Scientist: The target is a TfoX N-terminal domain-containing protein from Nocardioidaceae, possibly just one domain of it.

Target sequence: MAYDVELADRIRDVLETTDDLDVPSEVVEKQMFGGLGFLVGGHMAVAAGSRGDLMVRVDPDRAPELLALAHVEPMVMSGRPAEGWLRVAAEGCLEVDDLRRWVEVGLERVRQLPPKPGKG

Starting nanobody, numbered sequentially: QVQLVESGGGSVQAGGSLRLSCAASGRTSSLYIVAWFRQAPGKERENVAVIDWGGGGTYYAESVKGRFTISRDNAKNTVYLQMNSLKPEDTAVYYCAASDKNIFPFVLEDDYDYWGQGTQVTVSS

The structures and binding effects here, however believable, are computed rather than measured.

In the first trial, does p.Asp52Asn + p.Asp110Gly make the binder bind better? Its Asp52, in CDR2, touches target Ser78 and forms a salt bridge with Arg80, while Asp110, in CDR3, forms one with Lys116.

Colleague: No, it is predicted to bind far worse, with no reliable placement on the target. Both changes remove a negative charge facing a positive one, which is the likely cost. The starting design remains the parent sequence.

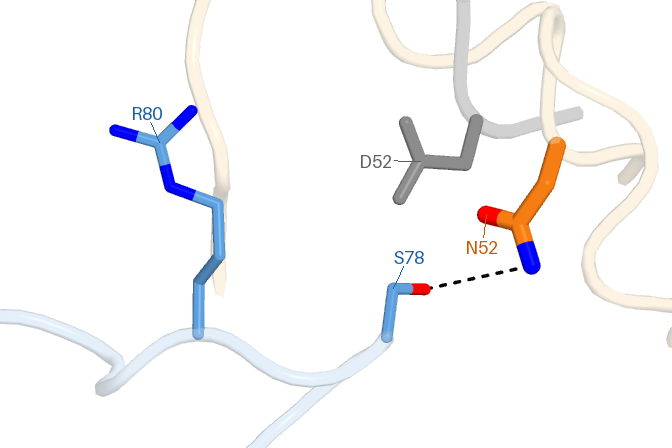
The binder's p.Asp52Asn beside target Ser78 and Arg80, with the old side chain gray, the new one orange and target residues blue. In every panel, a dashed line is a polar contact in that particular model; the discussion ignores those that don't recur across predictions.

Scientist: If the binder carried p.Phe106Trp + p.Val107Leu, would binding get stronger? In CDR3, Phe106 rests against target Phe33 and Met77, and Val107 against Lys30 and Phe33.

Colleague: No, it is expected to weaken, so neither is kept. The model gives no dependable pose. Enlarging adjacent residues may crowd target Phe33, but either change alone could be responsible.

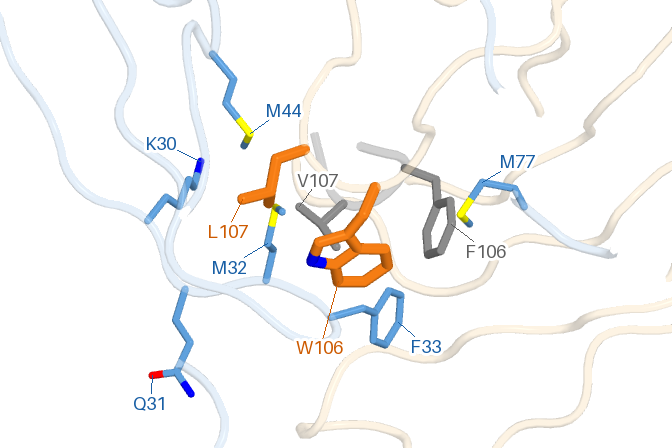
The binder's p.Phe106Trp + p.Val107Leu near target Phe33, Met77 and Lys30.

Scientist: Does p.Gly55Asn + p.Tyr59Leu + p.Asn102Phe hurt binding? In CDR2, Gly55 has no lasting contact, while Tyr59 touches target Phe33 and Met77 and hydrogen-bonds to Ser78. In CDR3, Asn102 hydrogen-bonds to the backbone of target Pro81.

Colleague: No, it is predicted to help, and this becomes the parent sequence. Leu59 keeps the nonpolar contacts but loses the hydrogen bonds, while Asn55 now bonds to the target's Ser78 backbone. Phe102 trades its predecessor's bond for packing against target Arg80 and Ala82. Covering more surface while retaining a bond to Ser78 may explain the joint gain.

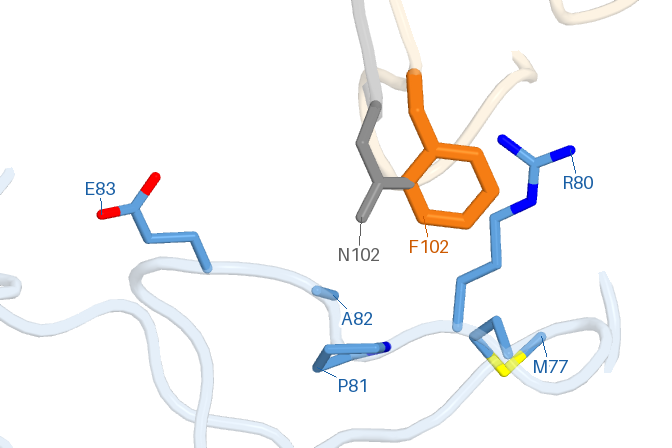
The binder's p.Asn102Phe among target Met77, Arg80, Pro81 and Ala82.

Scientist: Does p.Gly54Ile + p.Leu59Phe improve binding? In CDR2, Gly54 only grazes target Arg80, and Leu59 lies against Phe33 and Met77.

Colleague: Yes, predicted binding goes up, and both join the parent sequence. Ile54 leans on target Arg80, and Phe59 reaches Ser78 as well as Phe33 and Met77. Binder Asn55 gains a hydrogen bond to the Ser78 side chain, though binder Asn47 loses touch with Phe33. The larger side chains probably fill space along this target loop.

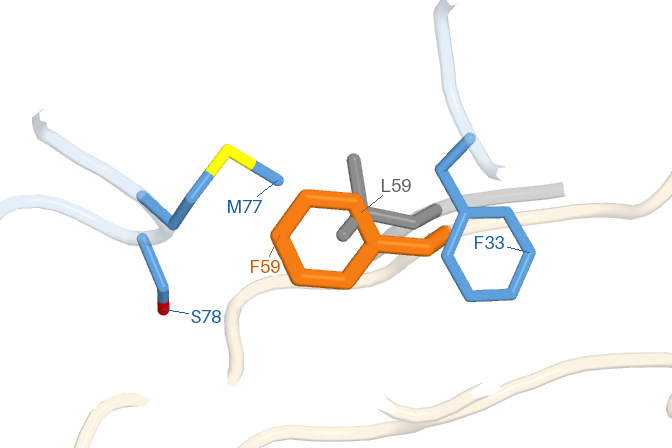
The binder's p.Leu59Phe beside target Phe33, Met77 and Ser78.

Scientist: Would p.Tyr32Ile + p.Phe106Trp strengthen binding? Tyr32, in CDR1, has no persistent contact in this parent sequence, and Phe106 sits against target Phe33 and Met77.

Colleague: Yes, it is expected to get stronger, and both are carried forward. Ile32 just brushes target Arg80. Trp106 contacts Met77 and Ser78 instead of Phe33, and binder Phe102 gains contact with Ala82. The broader ring may suit that loop. Its earlier setback could therefore reflect the accompanying Leu107 or the different parent sequence.

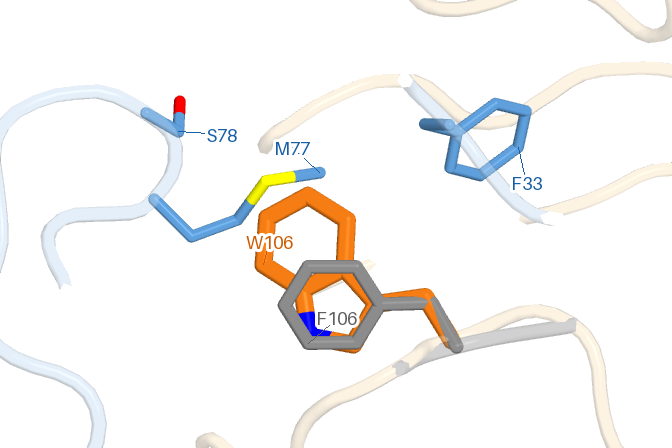
The binder's p.Phe106Trp with target Phe33, Met77 and Ser78.

Scientist: Does p.Asn55Val + p.Pro105Tyr + p.Leu108Arg hurt? Asn55 hydrogen-bonds to target Ser78. In CDR3, Pro105 nestles against target Met32 and Met44, and Leu108 against Lys30 and Leu39.

Colleague: Yes, predicted binding suffers badly, and the parent sequence stays. No trustworthy pose emerges. Valine's side chain cannot hydrogen-bond, tyrosine replaces a compact ring that restrains the loop, and arginine brings positive charge near target Lys30. Any of these could contribute.

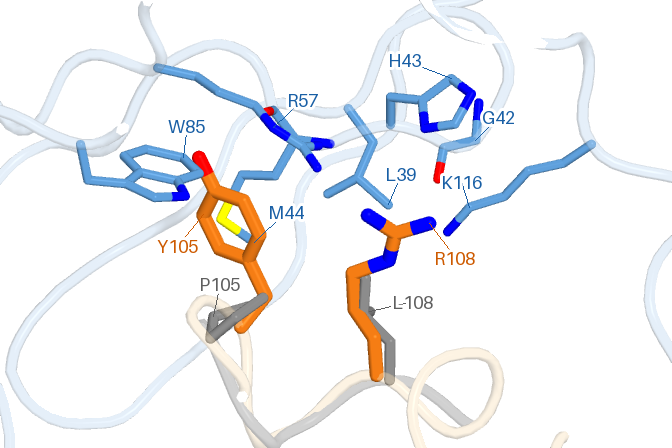
The binder's p.Pro105Tyr + p.Leu108Arg, overlaid on the parent sequence's pose, near target Leu39, Met44 and Trp85.

Scientist: Does p.Asn55His + p.Phe59Met make it bind better? Asn55 bonds to the backbone and side chain of target Ser78, and Phe59 covers Phe33, Met77 and Ser78.

Colleague: No, it is modelled to bind worse, so both are dropped. His55 rests on target Arg80 without those bonds, and Met59 touches only Phe33 and Met77. Both positions let go of Ser78, which plausibly accounts for the decline.

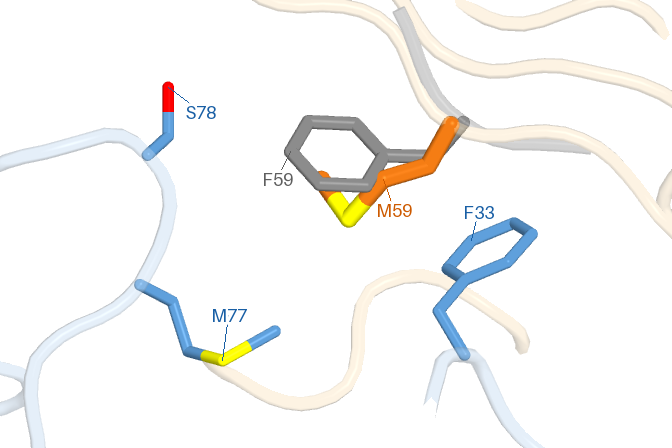
The binder's p.Phe59Met next to target Phe33, Met77 and Ser78.

Scientist: With p.Val50Phe + p.Phe102Met, would binding get stronger? Val50, in CDR2, touches target Phe33, and Phe102 now spans Met77, Arg80, Pro81 and Ala82.

Colleague: No, it is predicted to weaken sharply, and neither is kept. Phe50 still touches only target Phe33, while Met102 loses Pro81 and Ala82. Binder Asn55 loses its bond to the Ser78 side chain, Trp106 leaves Ser78, and framework Glu62 leaves target Ala2. Extra bulk at 50 or the missing ring at 102 may shift the whole fit.

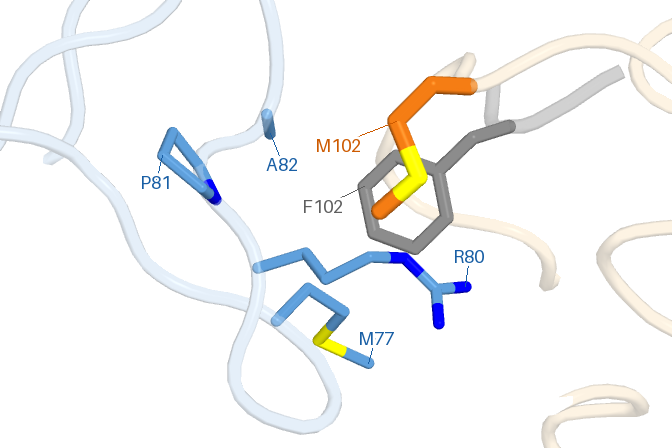
The binder's p.Phe102Met with target Met77, Arg80, Pro81 and Ala82.

Scientist: Is p.Phe102Leu + p.Pro105His harmful? Phe102 lies along target Met77, Arg80, Pro81 and Ala82, and Pro105 against Met32 and Met44.

Colleague: Yes, it greatly hurts computed binding, so the parent sequence stands. Leu102 no longer reaches target Met77, and His105 exchanges Met32 for Trp85. Again the Asn55 bond to the Ser78 side chain and the Glu62 contact disappear, and binder Phe59 leaves Ser78. Leucine may cover the loop less well than a flat ring, and polar histidine may suit the methionines poorly.

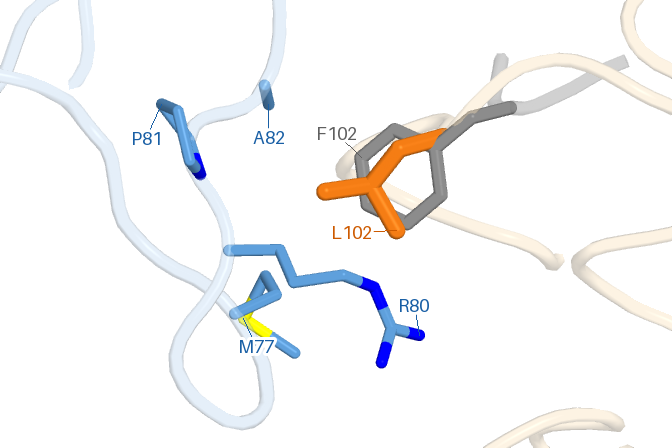
The binder's p.Phe102Leu against target Met77, Arg80, Pro81 and Ala82.

Scientist: Does p.Asn55Tyr + p.Phe59Arg + p.Phe104Val improve binding? Asn55 and Phe59 meet the target around Ser78. Phe104, in CDR3, sits among target Met32, Met55, Met75, Met77, Ala82 and Trp85.

Colleague: No, predicted binding is much worse, without a credible pose, and all are discarded. Valine probably underfills that methionine-rich pocket, whose flexible side chains can wrap around an aromatic ring. Losing the asparagine's bonds and putting a charge by target Phe33 could also matter.

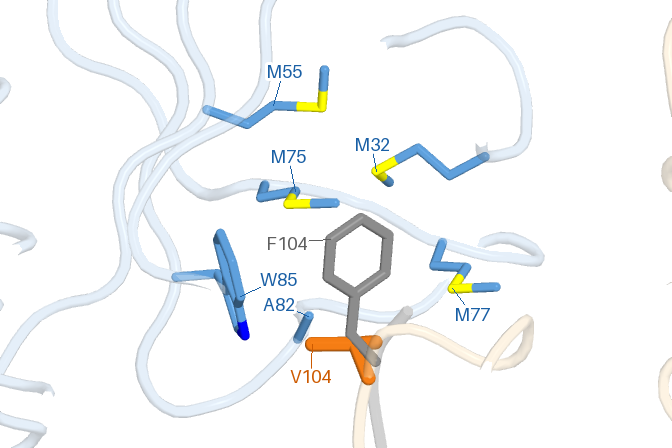
The binder's p.Phe104Val amid target Met32, Met55, Met75, Met77, Ala82 and Trp85.

Scientist: If it carried p.Val50Leu + p.Asp52Ser + p.Asp110Leu, would it bind more tightly? Val50 touches target Phe33, Asp52 bonds to Ser78 and pairs with Arg80, and Asp110 pairs with Lys116.

Colleague: No, binding is expected to fall steeply, and the parent sequence is unchanged. The model cannot place this variant with confidence. As in the first trial, neither salt bridge can form, which suggests that at least one matters, though Leu50 may add crowding.

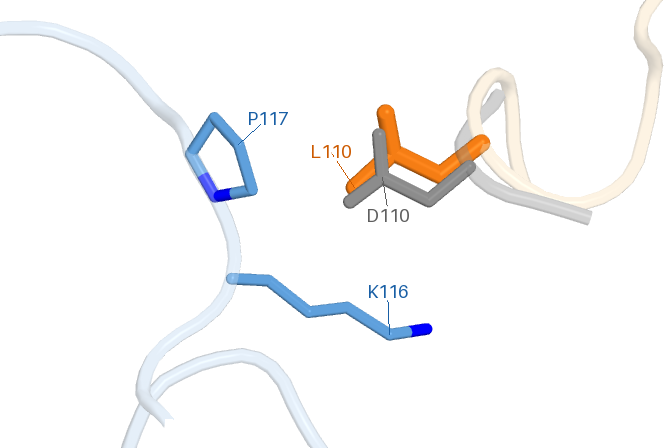
The binder's p.Asp110Leu beside target Lys116 and Pro117.

Scientist: Does p.Phe59Leu + p.Pro105Arg hurt binding? Phe59 contacts target Phe33, Met77 and Ser78, and Pro105 contacts Met32 and Met44.

Colleague: Yes, severely in the predictions, so neither stays. The pose is unresolved. Leu59 appears in an earlier improvement, so suspicion falls more on Arg105, which would put a long, charged side chain against nonpolar methionines. That remains an inference.

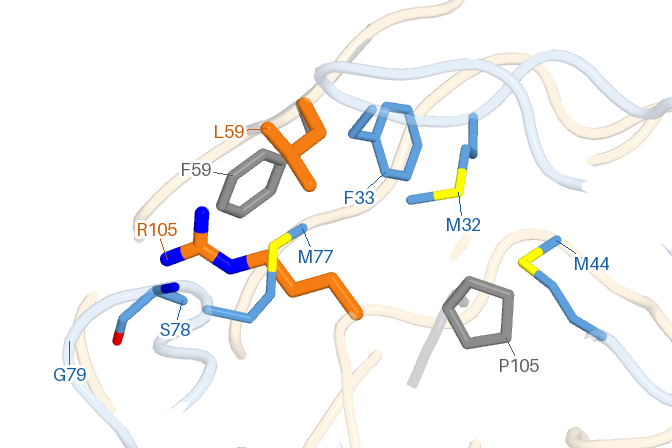
The binder's p.Phe59Leu + p.Pro105Arg, overlaid on the parent sequence's pose, near target Met32, Phe33, Met44 and Met77.

Scientist: Does p.Ile54Ser + p.Phe59Tyr + p.Trp106Phe give better binding? Ile54 now only skims target Arg80, Phe59 covers Phe33, Met77 and Ser78, and Trp106 touches Met77 and Ser78.

Colleague: No, predicted binding is worse, and the parent sequence is retained. Ser54 hydrogen-bonds to target Arg80, Tyr59 keeps the packing and bonds to the Ser78 backbone, and Phe106 returns to Phe33 and Met77. These contacts don't readily explain the decline. New hydrogen bonds may simply fail to repay the cost of shedding water.

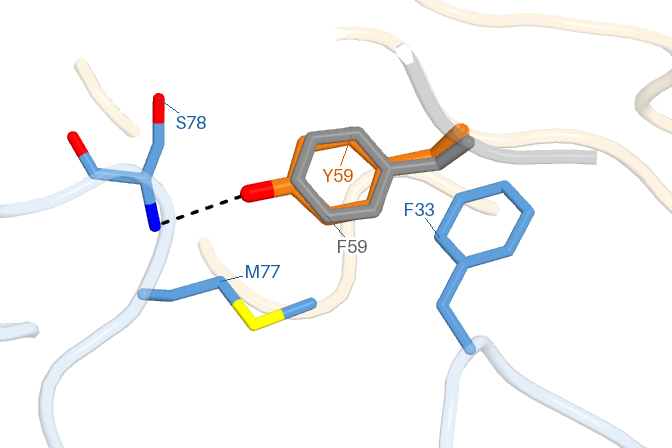
The binder's p.Phe59Tyr alongside target Phe33, Met77 and Ser78.

Scientist: Would p.Phe59Met + p.Leu108Ser + p.Asp110Thr strengthen it? Phe59 lies on target Phe33, Met77 and Ser78, Leu108 on Lys30 and Leu39, and Asp110 pairs with Lys116.

Colleague: No, it is expected to weaken greatly, and none is adopted. There is no convincing pose to inspect. An aromatic ring, a nonpolar contact and a charge pair go together, so their costs can't be separated.

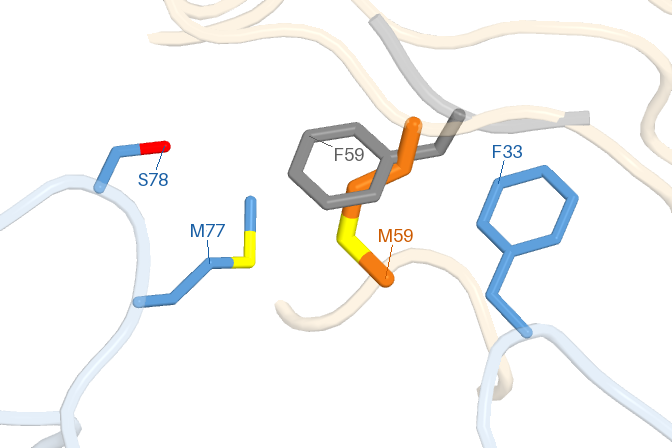
The binder's p.Phe59Met near target Phe33, Met77 and Ser78.

Scientist: Does p.Leu108Thr + p.Glu109Lys do harm? Leu108 rests against target Lys30 and Leu39, while its CDR3 neighbour Glu109 has no regular contact.

Colleague: Yes, modelled binding drops a long way, with no reliable pose, so the parent sequence stays. Threonine offers less nonpolar surface. Reversing the charge at 109 could also repel nearby target lysines, even without direct contact.

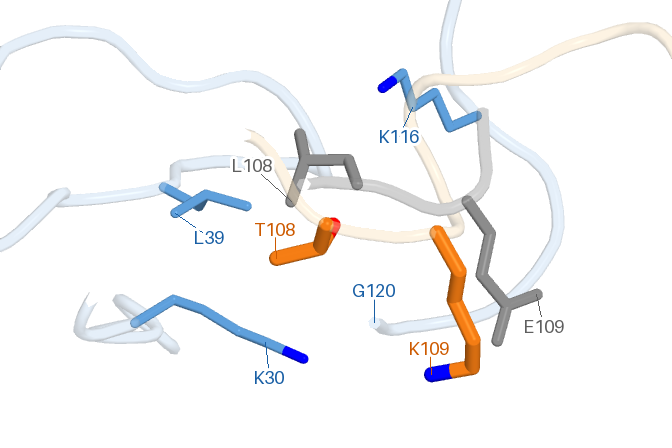
The binder's p.Leu108Thr + p.Glu109Lys near target Lys30, Leu39 and Lys116.

Scientist: Does p.Phe104Leu + p.Trp106Ile + p.Leu108Trp make it bind better? Phe104 occupies the target's methionine-rich pocket, Trp106 touches Met77 and Ser78, and Leu108 touches Lys30 and Leu39.

Colleague: No, it is predicted to bind far worse, with its placement uncertain, and these are dropped too. Shrinking the aromatics may leave gaps, while tryptophan may be too bulky at 108. Staying hydrophobic does not seem to be enough.

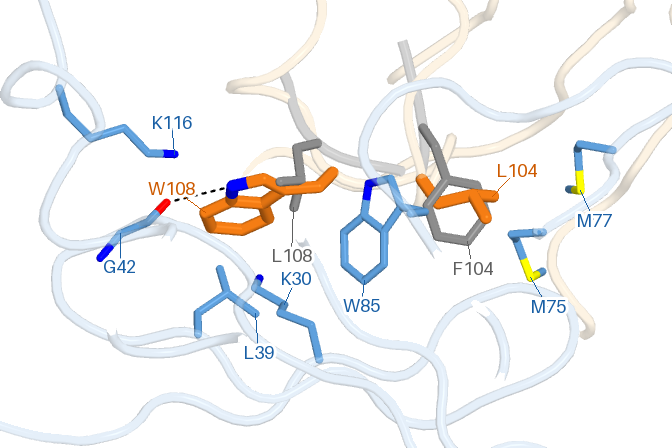
The binder's p.Phe104Leu + p.Leu108Trp with target Lys30, Leu39, Met75, Met77 and Trp85.

Scientist: Which design is best overall?

Colleague: The one from the fifth trial, carrying p.Tyr32Ile + p.Gly54Ile + p.Gly55Asn + p.Tyr59Phe + p.Asn102Phe + p.Phe106Trp. It is predicted to bind far better than the start, with moderate confidence in its interface.

Its sequence is: QVQLVESGGGSVQAGGSLRLSCAASGRTSSLIIVAWFRQAPGKERENVAVIDWINGGTFYAESVKGRFTISRDNAKNTVYLQMNSLKPEDTAVYYCAASDKFIFPWVLEDDYDYWGQGTQVTVSS

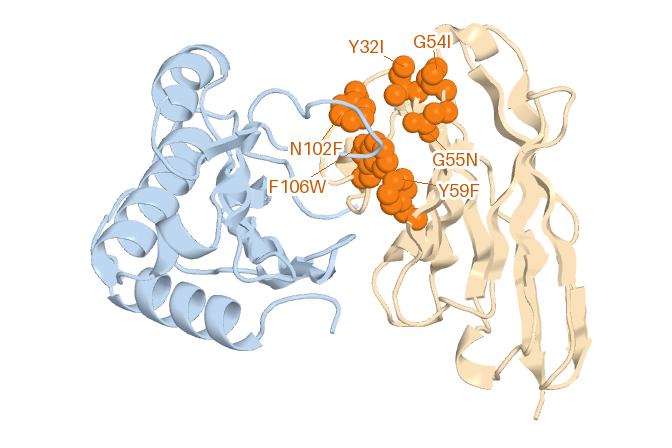
The whole final complex, with the target pale blue, the binder pale orange and side chains that differ from the start as orange spheres.

Scientist: What does this target want from a binder?

Colleague: The predictions favor well-fitted nonpolar side chains bordered by negative charges. On the binder, that means Phe104 in the methionine-rich pocket, with Phe59, Phe102 and Trp106 covering the target loop from Met77 to Ala82. Compact Pro105 suits target Met32 and Met44, Val50 and Val107 suit Phe33, and Leu108 suits Lys30 and Leu39.

For polar contacts, they favor binder Asn55 bonding to target Ser78, Asp52 pairing with Arg80, and Asp110 with Lys116. Framework Glu44 also pairs with target Lys119, though no trial tests it.

Since every trial combines changes, these preferences are inferred. The predictions argue against removing the aspartates, adding positive charge, shrinking the aromatics, or putting bulkier residues at binder positions 50, 105, 107 and 108.